User: How can a nanobody grip a surface where charged side chains and exposed backbone lie among hydrophobic patches? The target is a phage Gp13 family protein from Gammaproteobacteria.

Target: MLTVRRATAEDAVDMAPRLRQADLRELQAVGRKDPLESLLVGVNSPDPCYVAVDAQDKPQIIWGTCPSDEPYLGYVWMMATDAIKDHWVQILRETRPYLARIREHYRVLANAVHAENKVHIRWLKWAGFTFLSEFEHNGHRFYEFAKLIPLEGR

Starting nanobody: QVQLVESGGGMVQPGGSLRLSCAASGFTSKYYVDSWVRRAPGKGPEWVSTINDDGSKIYYADSVKGRFTISRDNAKNTLYLQMNSLKPEDTALYYCARYDTGYYGLFYKEHWGQGTQVTVSS

Folding the sequences together gives this model.
């Protein structure tokens, strides 16, 4: 069973060499050379960032949002070790309330995902994201996705 | 037209100090994260320190904690790294980087300076 807490830069340092291959391929496809820097971008977001840790306090899944230049739009992100497959049901349970209730002023959560990052795509579909379009970058296919955030259940 | 320019590198003896500067120009994003990253001879990049746009979140690599201090002066659009108690292991090319997080999520833009050399030797 994993425990959820606020993420720190130390969690990013621990996770970077242990990221799932599909997450690494997604970063490489975008042109990122150092996974640690990508994690630190998320951890340094003004928005809260969360991490799921095992019984040894070892980080396994990290997620959050980053604000965009548009006040109503936040960028959702997640990165994980291979442990996500062993804790799938719990992770869906722990991340879903966060996505449903974060930052009351976001009307839209959005981002892009590598078409071969199947675990993330399943997570997004389960969380109620709609896939809008696809595009190609550096010879890799990506999907754009979004979710409207209801104002207090409306 | 965006640019990052590092300065302040040089040669120092062990135990010495240097202050690196990184002048930023042409950036318009509201949200960004700045880092110092170093590359020692024959090694890959090593993250040193990170600060967000308003200075409210600061992190250091364990290898530099207590010796290095990252800061920013937003009136001058300048990032700093104060390096104290320098060791031969700190010898590297030091880059500043800016990650423009308000631009398209996964495809956030990253910008790099050309680097400034720091050499710590007797």
């Amino acid at each position: 069973m994993l425990t959820v807490r606020r993420a720190t830069a130390e969690d990013a340092v621990d996770m970077a060499p242990r990221l799932r291959q599909a997450d690494l391929r997604e970063l490489q496809a975008v042109g990122r050379k150092d996974p640690l820097e990508s994690l630190l971008v998320g951890v340094n977001s003004p928005d809260p960032c969360y991490v799921a840790v095992d019984a040894q306090d070892k980080p396994q899944i990290i997620w959050g949002t980053c604000p965009s230049d548009e006040p109503y739009l936040g960028y959702v992100w997640m990165m994980a070790t291979d442990a996500i497959k062993d804790h799938w049901v719990q992770i869906l349970r722990e991340t879903r309330p966060y996505l449903a209730r974060i930052r009351e002023h976001y009307r839209v959560l959005a981002n892009a995902v590598h078409a071969e990052n199947k675990v993330h795509i399943r997570w997004l579909k389960w969380a109620g994201f709609t896939f809008l379009s696809e595009f190609e970058h550096n010879g890799h296919r990506f999907y754009e996705f979004a979710k409207l955030i209801p104002l207090e259940g409306r | 037209q965006v640019q990052l320019v590092e300065s302040g590198g040089g040669m120092v003896q062990p135990g010495g100090s240097l202050r690196l500067s990184c002048a930023a120009s042409g950036f318009t994003s509201k949200y960004y994260v700045d880092s110092w990253v170093r590359r020692a001879p024959g090694k890959g990049p090593e993250w040193v320190s990170t600060i967000n746009d308003d200075g409210s979140k600061i992190y250091y690599a364990d290898s530099v904690k207590g010796r290095f201090t990252i800061s920013r002066d937003n009136a001058k659009n300048t990032l700093y790294l104060q390096m104290n108690s320098l060791k031969p292991e700190d010898t590297a090319l030091y880059y500043c980087a800016r990650y423009d997080t308000g631009y398209y999520g996964l495809f956030y833009k990253e910008h790099w300076g050309q680097g400034t050399q720091v050499t710590v030797s007797s």

Advisor: It has to cover the nonpolar patches while finding partners for the polar groups it buries. The structures and outcomes here come from a structural model, so they are plausible predictions that remain untested. Numbering runs sequentially along each chain, not by an antibody scheme.

User: Determine whether the T50V, L106Q design retains, exceeds, or falls short of the starting binding.

Advisor: It is predicted to exceed it and becomes the running best. In CDR2, T50 only grazes target L40 and N44, whereas the nonpolar V50 rests against both. In CDR3, Q106 gives up leucine's packing on target A112 and F142 but hydrogen-bonds to E26 and the A112 backbone. Either better packing or new polar partners could explain the gain.

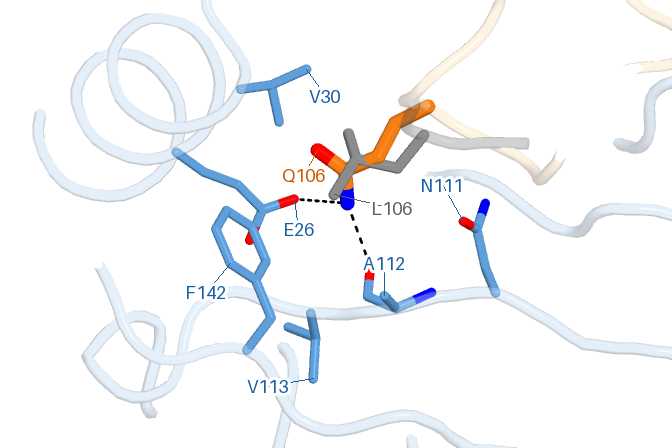
L106Q, with the old side chain gray, the new one orange, and target residues including E26, V30 and A112 blue. Each close-up shows one of several predicted models, with close polar atoms joined by dashes; only those that persist from model to model count as bonds in the text.

User: Help me understand the effect of I58S with F107I on recognition.

Advisor: Predicted recognition suffers badly. Binder I58 hardly reaches target N44, but F107 nestles among target V30, F135, H137 and F142. The mutant cannot be placed reliably, so blaming the lost ring is only an inference.

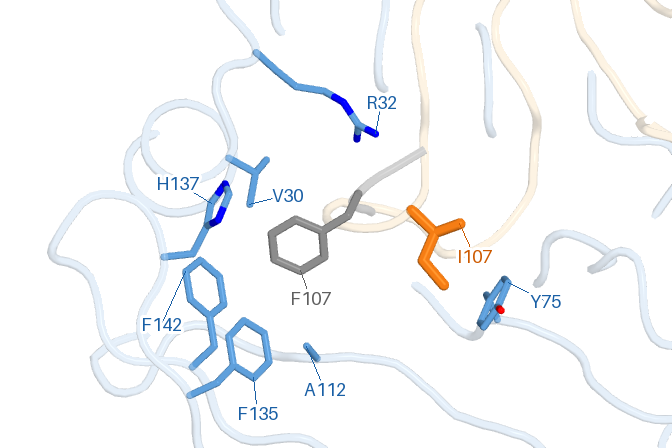
F107I beside target V30, F135, H137 and F142.

User: Quick q: does T101W with Y103V make it bind better?

Advisor: Yes, predicted binding goes up, and both mutations carry forward. T101 only skims the surface, while W101 spreads across target V41, S45, C66, P67 and Y75. V103 replaces a faint contact with target Y75 by a backbone hydrogen bond to it, and leans on D69. Both seem to seat CDR3 more closely, so neither gets sole credit.

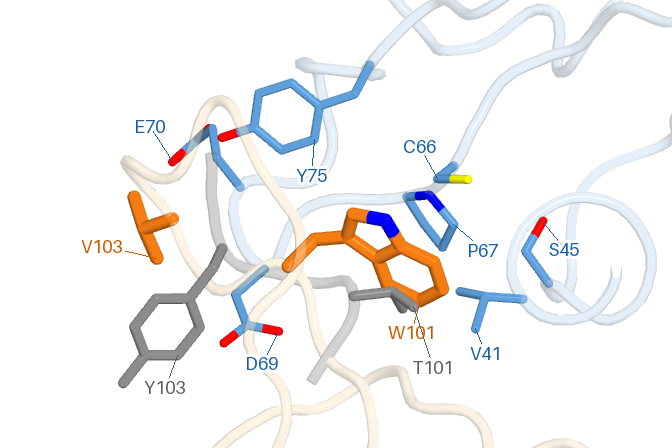
T101W and Y103V with target V41, S45, C66, P67, D69 and Y75.

User: Where does the S29T, G102Q design land relative to the running best?

Advisor: On par in the predictions, so it is not kept. Binder position 29 brushes target D69 either way. Q102 loses glycine's backbone hydrogen bond to D69, while binder Y104 gains packing on target Y75, A110 and N111, which may compensate.

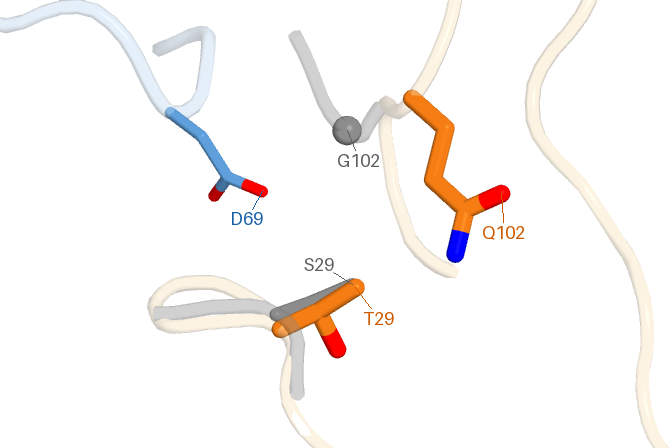
G102Q and S29T near target D69.

User: Does Y31F with Y99H retain, exceed, or fall short of the running best's binding?

Advisor: It is predicted to fall far short. F31 keeps tyrosine's contacts with target P46 and P67. H99 still hydrogen-bonds to target E37 and touches V41, but no longer lies against E37. That suggests the smaller ring fits less well, though the contact change is modest for such a loss.

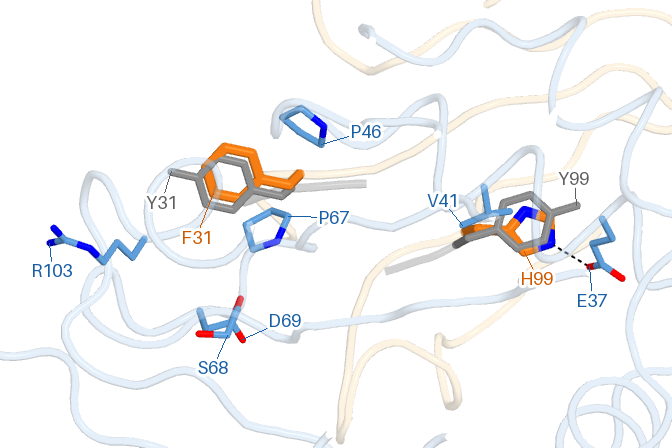
Y31F and Y99H with target E37, V41, P46 and P67.

User: How do N52M and F107Y affect recognition?

Advisor: Modelled recognition suffers greatly. M52 lies along target N44, S45 and P46 but cannot replace asparagine's hydrogen bond to the N44 backbone. Y107 keeps target V30 and loses A112, F135, H137 and F142, perhaps because its hydroxyl is hard to accommodate there. Binder G102 also loses its bond to target D69. Either mutation could be responsible.

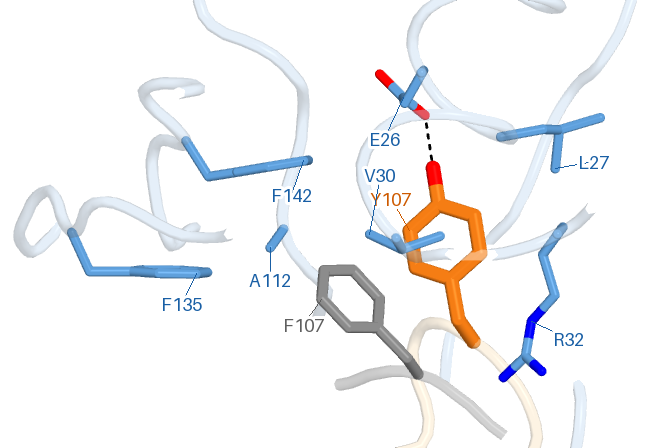
F107Y with target V30, A112, F135 and F142.

User: Quick q: does S29F with Y59M improve binding?

Advisor: No, it is expected to bind far worse, and no dependable complex emerges. In the running best, Y59 covers the nonpolar target residues A9, V13 and L40, while S29 scarcely meets target D69. Methionine may cover that patch poorly, or F29 may disturb CDR1.

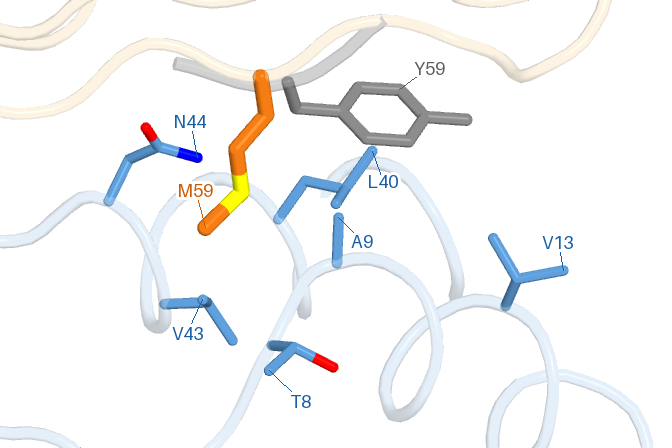
Y59M beside target A9, V13 and L40.

User: Where does W101F with E110D land?

Advisor: Level with the running best by prediction, so nothing changes. F101 still covers target V41, S45 and C66, exchanging P67 and Y75 for P46. D110 keeps the salt bridge to target R32 and remains near the like-charged E37. A smaller ring and shorter acid appear adequate together.

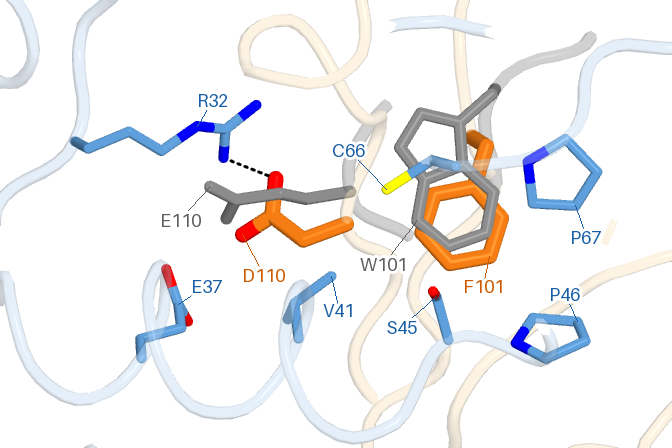
W101F and E110D with target R32, E37, V41, S45 and C66.

User: Determine how binding with G105M and Y108R compares with the running best.

Advisor: Computed binding falls far short. M105 reaches target C66 and W77 but loses glycine's backbone hydrogen bond to Y75. R108 preserves tyrosine's contacts with target R32, S38 and V41, yet puts a positive charge beside R32. Repulsion, a reshaped loop, or both may be the cause.

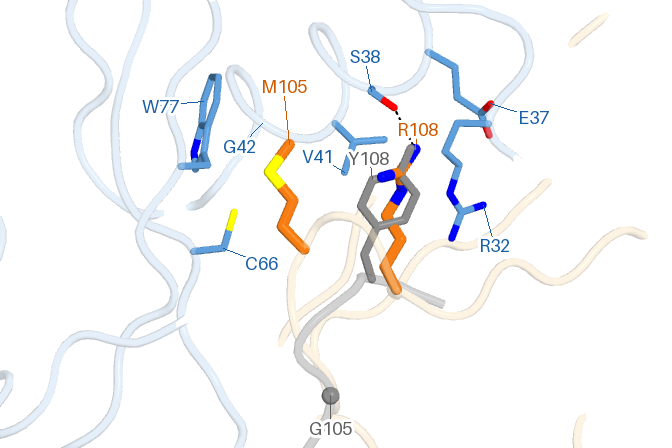
Y108R and G105M with target R32, S38, V41, C66 and W77.

User: What do V33F and E110S do to recognition?

Advisor: It suffers severely in the predictions. S110 forfeits the salt bridge to target R32. F33 adds contacts with target L40 and V41, but binder V50 and K57 stop packing against target N44. The ring may crowd its neighbours, compounding the lost charge pair.

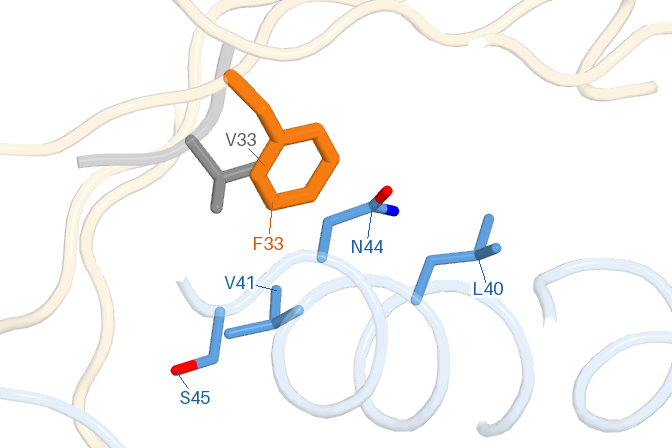
V33F among target L40, V41, N44 and S45.

User: Quick q: does W101I with E110D bind better?

Advisor: No, predicted binding stays about the same, and the running best stands. D110 again pairs with target R32. I101 retains only target S45 from tryptophan's broad footprint, and binder Y108 loses its hydrogen bond to target S38. The contacts don't explain why this costs so little.

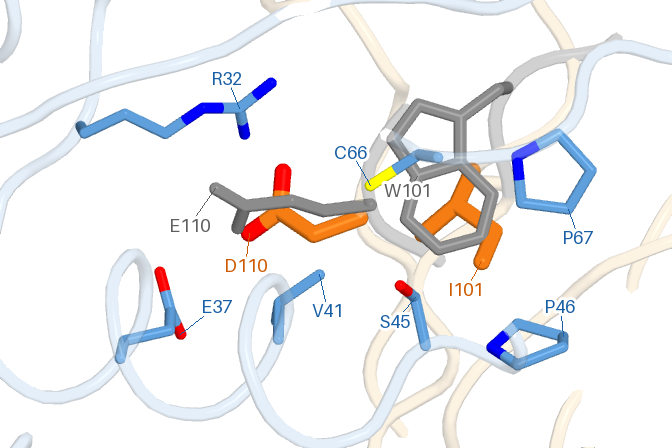
W101I and E110D with target R32, E37, V41 and S45.

User: Where does the Y99R, F107H design land?

Advisor: Far below the running best in the predictions, with no trustworthy binding geometry. It replaces both the tyrosine against target E37 and V41 and the phenyl ring beside target F135 and F142. Arginine could in principle pair with E37, but shape and nonpolar surface may matter more.

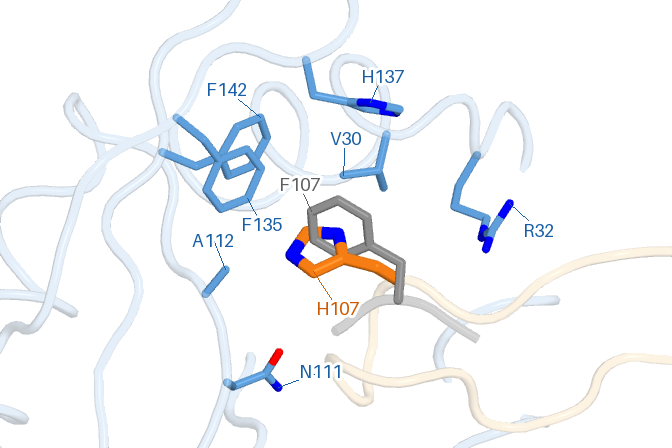
F107H with target V30, F135, H137 and F142.

User: Does D53S with F107H retain, exceed, or fall short of the running best's binding?

Advisor: It is predicted to fall short. Binder position 53 loses only a glancing contact with target P46. H107 gives up phenylalanine's pocket contacts and merely brushes target E26, L27, R32 and N111, while binder K30 and G102 lose their backbone bonds to target D69. The more polar ring is the likelier cause.

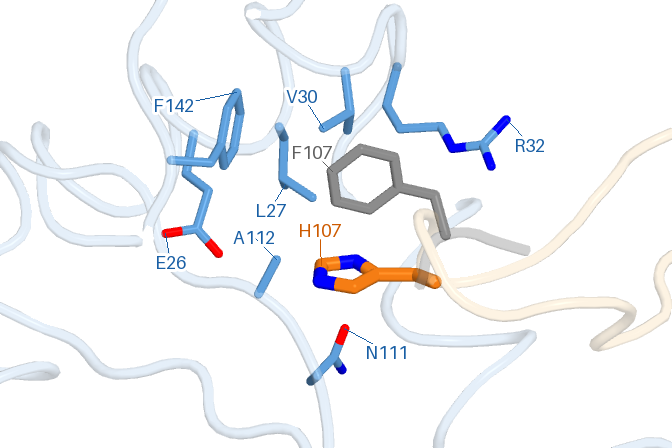
F107H with target E26, L27, R32 and N111.

User: Help me understand how G102Y with Y104F affects recognition.

Advisor: Predicted recognition drops sharply. Y102 packs against target C66 and Y75 instead of bonding to the D69 backbone. F104 trades a light touch on target Y75 for packing on A112 and E144. The loop may be rearranged unfavorably, since losing the D69 bond is tolerated in the G102Q design.

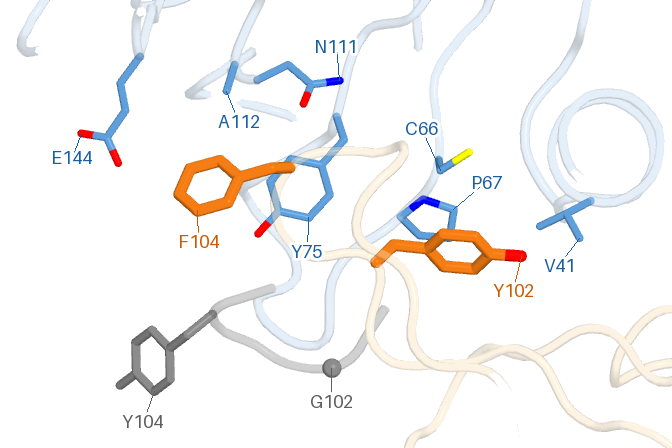
G102Y and Y104F, with the old binder laid onto the new pose, near target C66, Y75, A112 and E144.

User: Quick q: does Y31F with G102L improve binding?

Advisor: No, modelled binding is about unchanged, and neither mutation is kept. F31 still rests on target P46 and P67, and L102 swaps the backbone bond to target D69 for packing against it. Tolerance of Y31F here points to Y99H as the likely problem in their shared design.

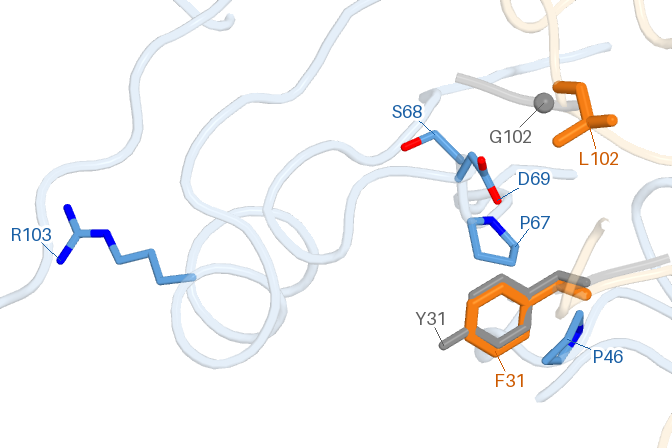
Y31F and G102L with target P46, P67 and D69.

User: Which design is best overall?

Advisor: The one carrying T50V, T101W, Y103V and L106Q. It is predicted to bind far better than the start, with a confidently modelled interface.

Final sequence: QVQLVESGGGMVQPGGSLRLSCAASGFTSKYYVDSWVRRAPGKGPEWVSVINDDGSKIYYADSVKGRFTISRDNAKNTLYLQMNSLKPEDTALYYCARYDWGVYGQFYKEHWGQGTQVTVSS

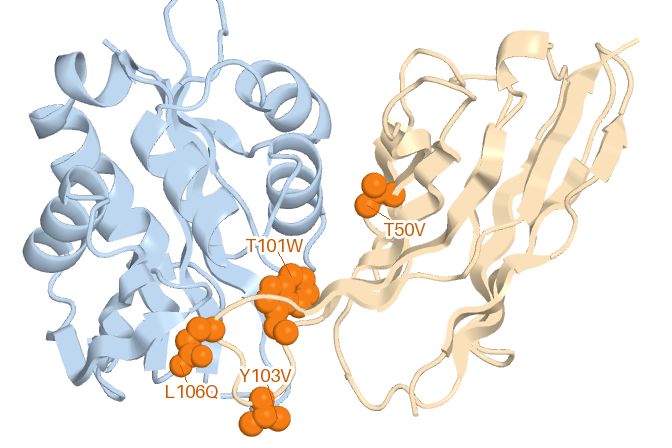
The whole final complex, with the target pale blue, the binder pale orange, and side chains that differ from the start as orange spheres.

User: What does this target want from a binder?

Advisor: The predictions favor a CDR3 with phenylalanine at 107 for the target pocket of V30, A112, F135, H137 and F142, tyrosine at 99 against target E37, tyrosine at 108 beside target R32 and S38, and either acid at 110 to pair with R32. Elsewhere they favor Y59 on the nonpolar patch, N52 bonding to target backbone, and compact valines at 33 and 50 beside target N44.

V103 and Q106 belong to favored pairs, as does W101, although phenylalanine or isoleucine serves about as well at 101 alongside E110D. Position 31 accepts tyrosine or phenylalanine, and 102 accepts glycine, glutamine or leucine.

The predictions disfavor isoleucine or polar rings at 107, histidine or arginine at 99, positive charge at 108, losing the acid at 110, bulk at 33 or 105, and G102Y with Y104F. Because the mutations come in pairs, each single-position preference remains an inference.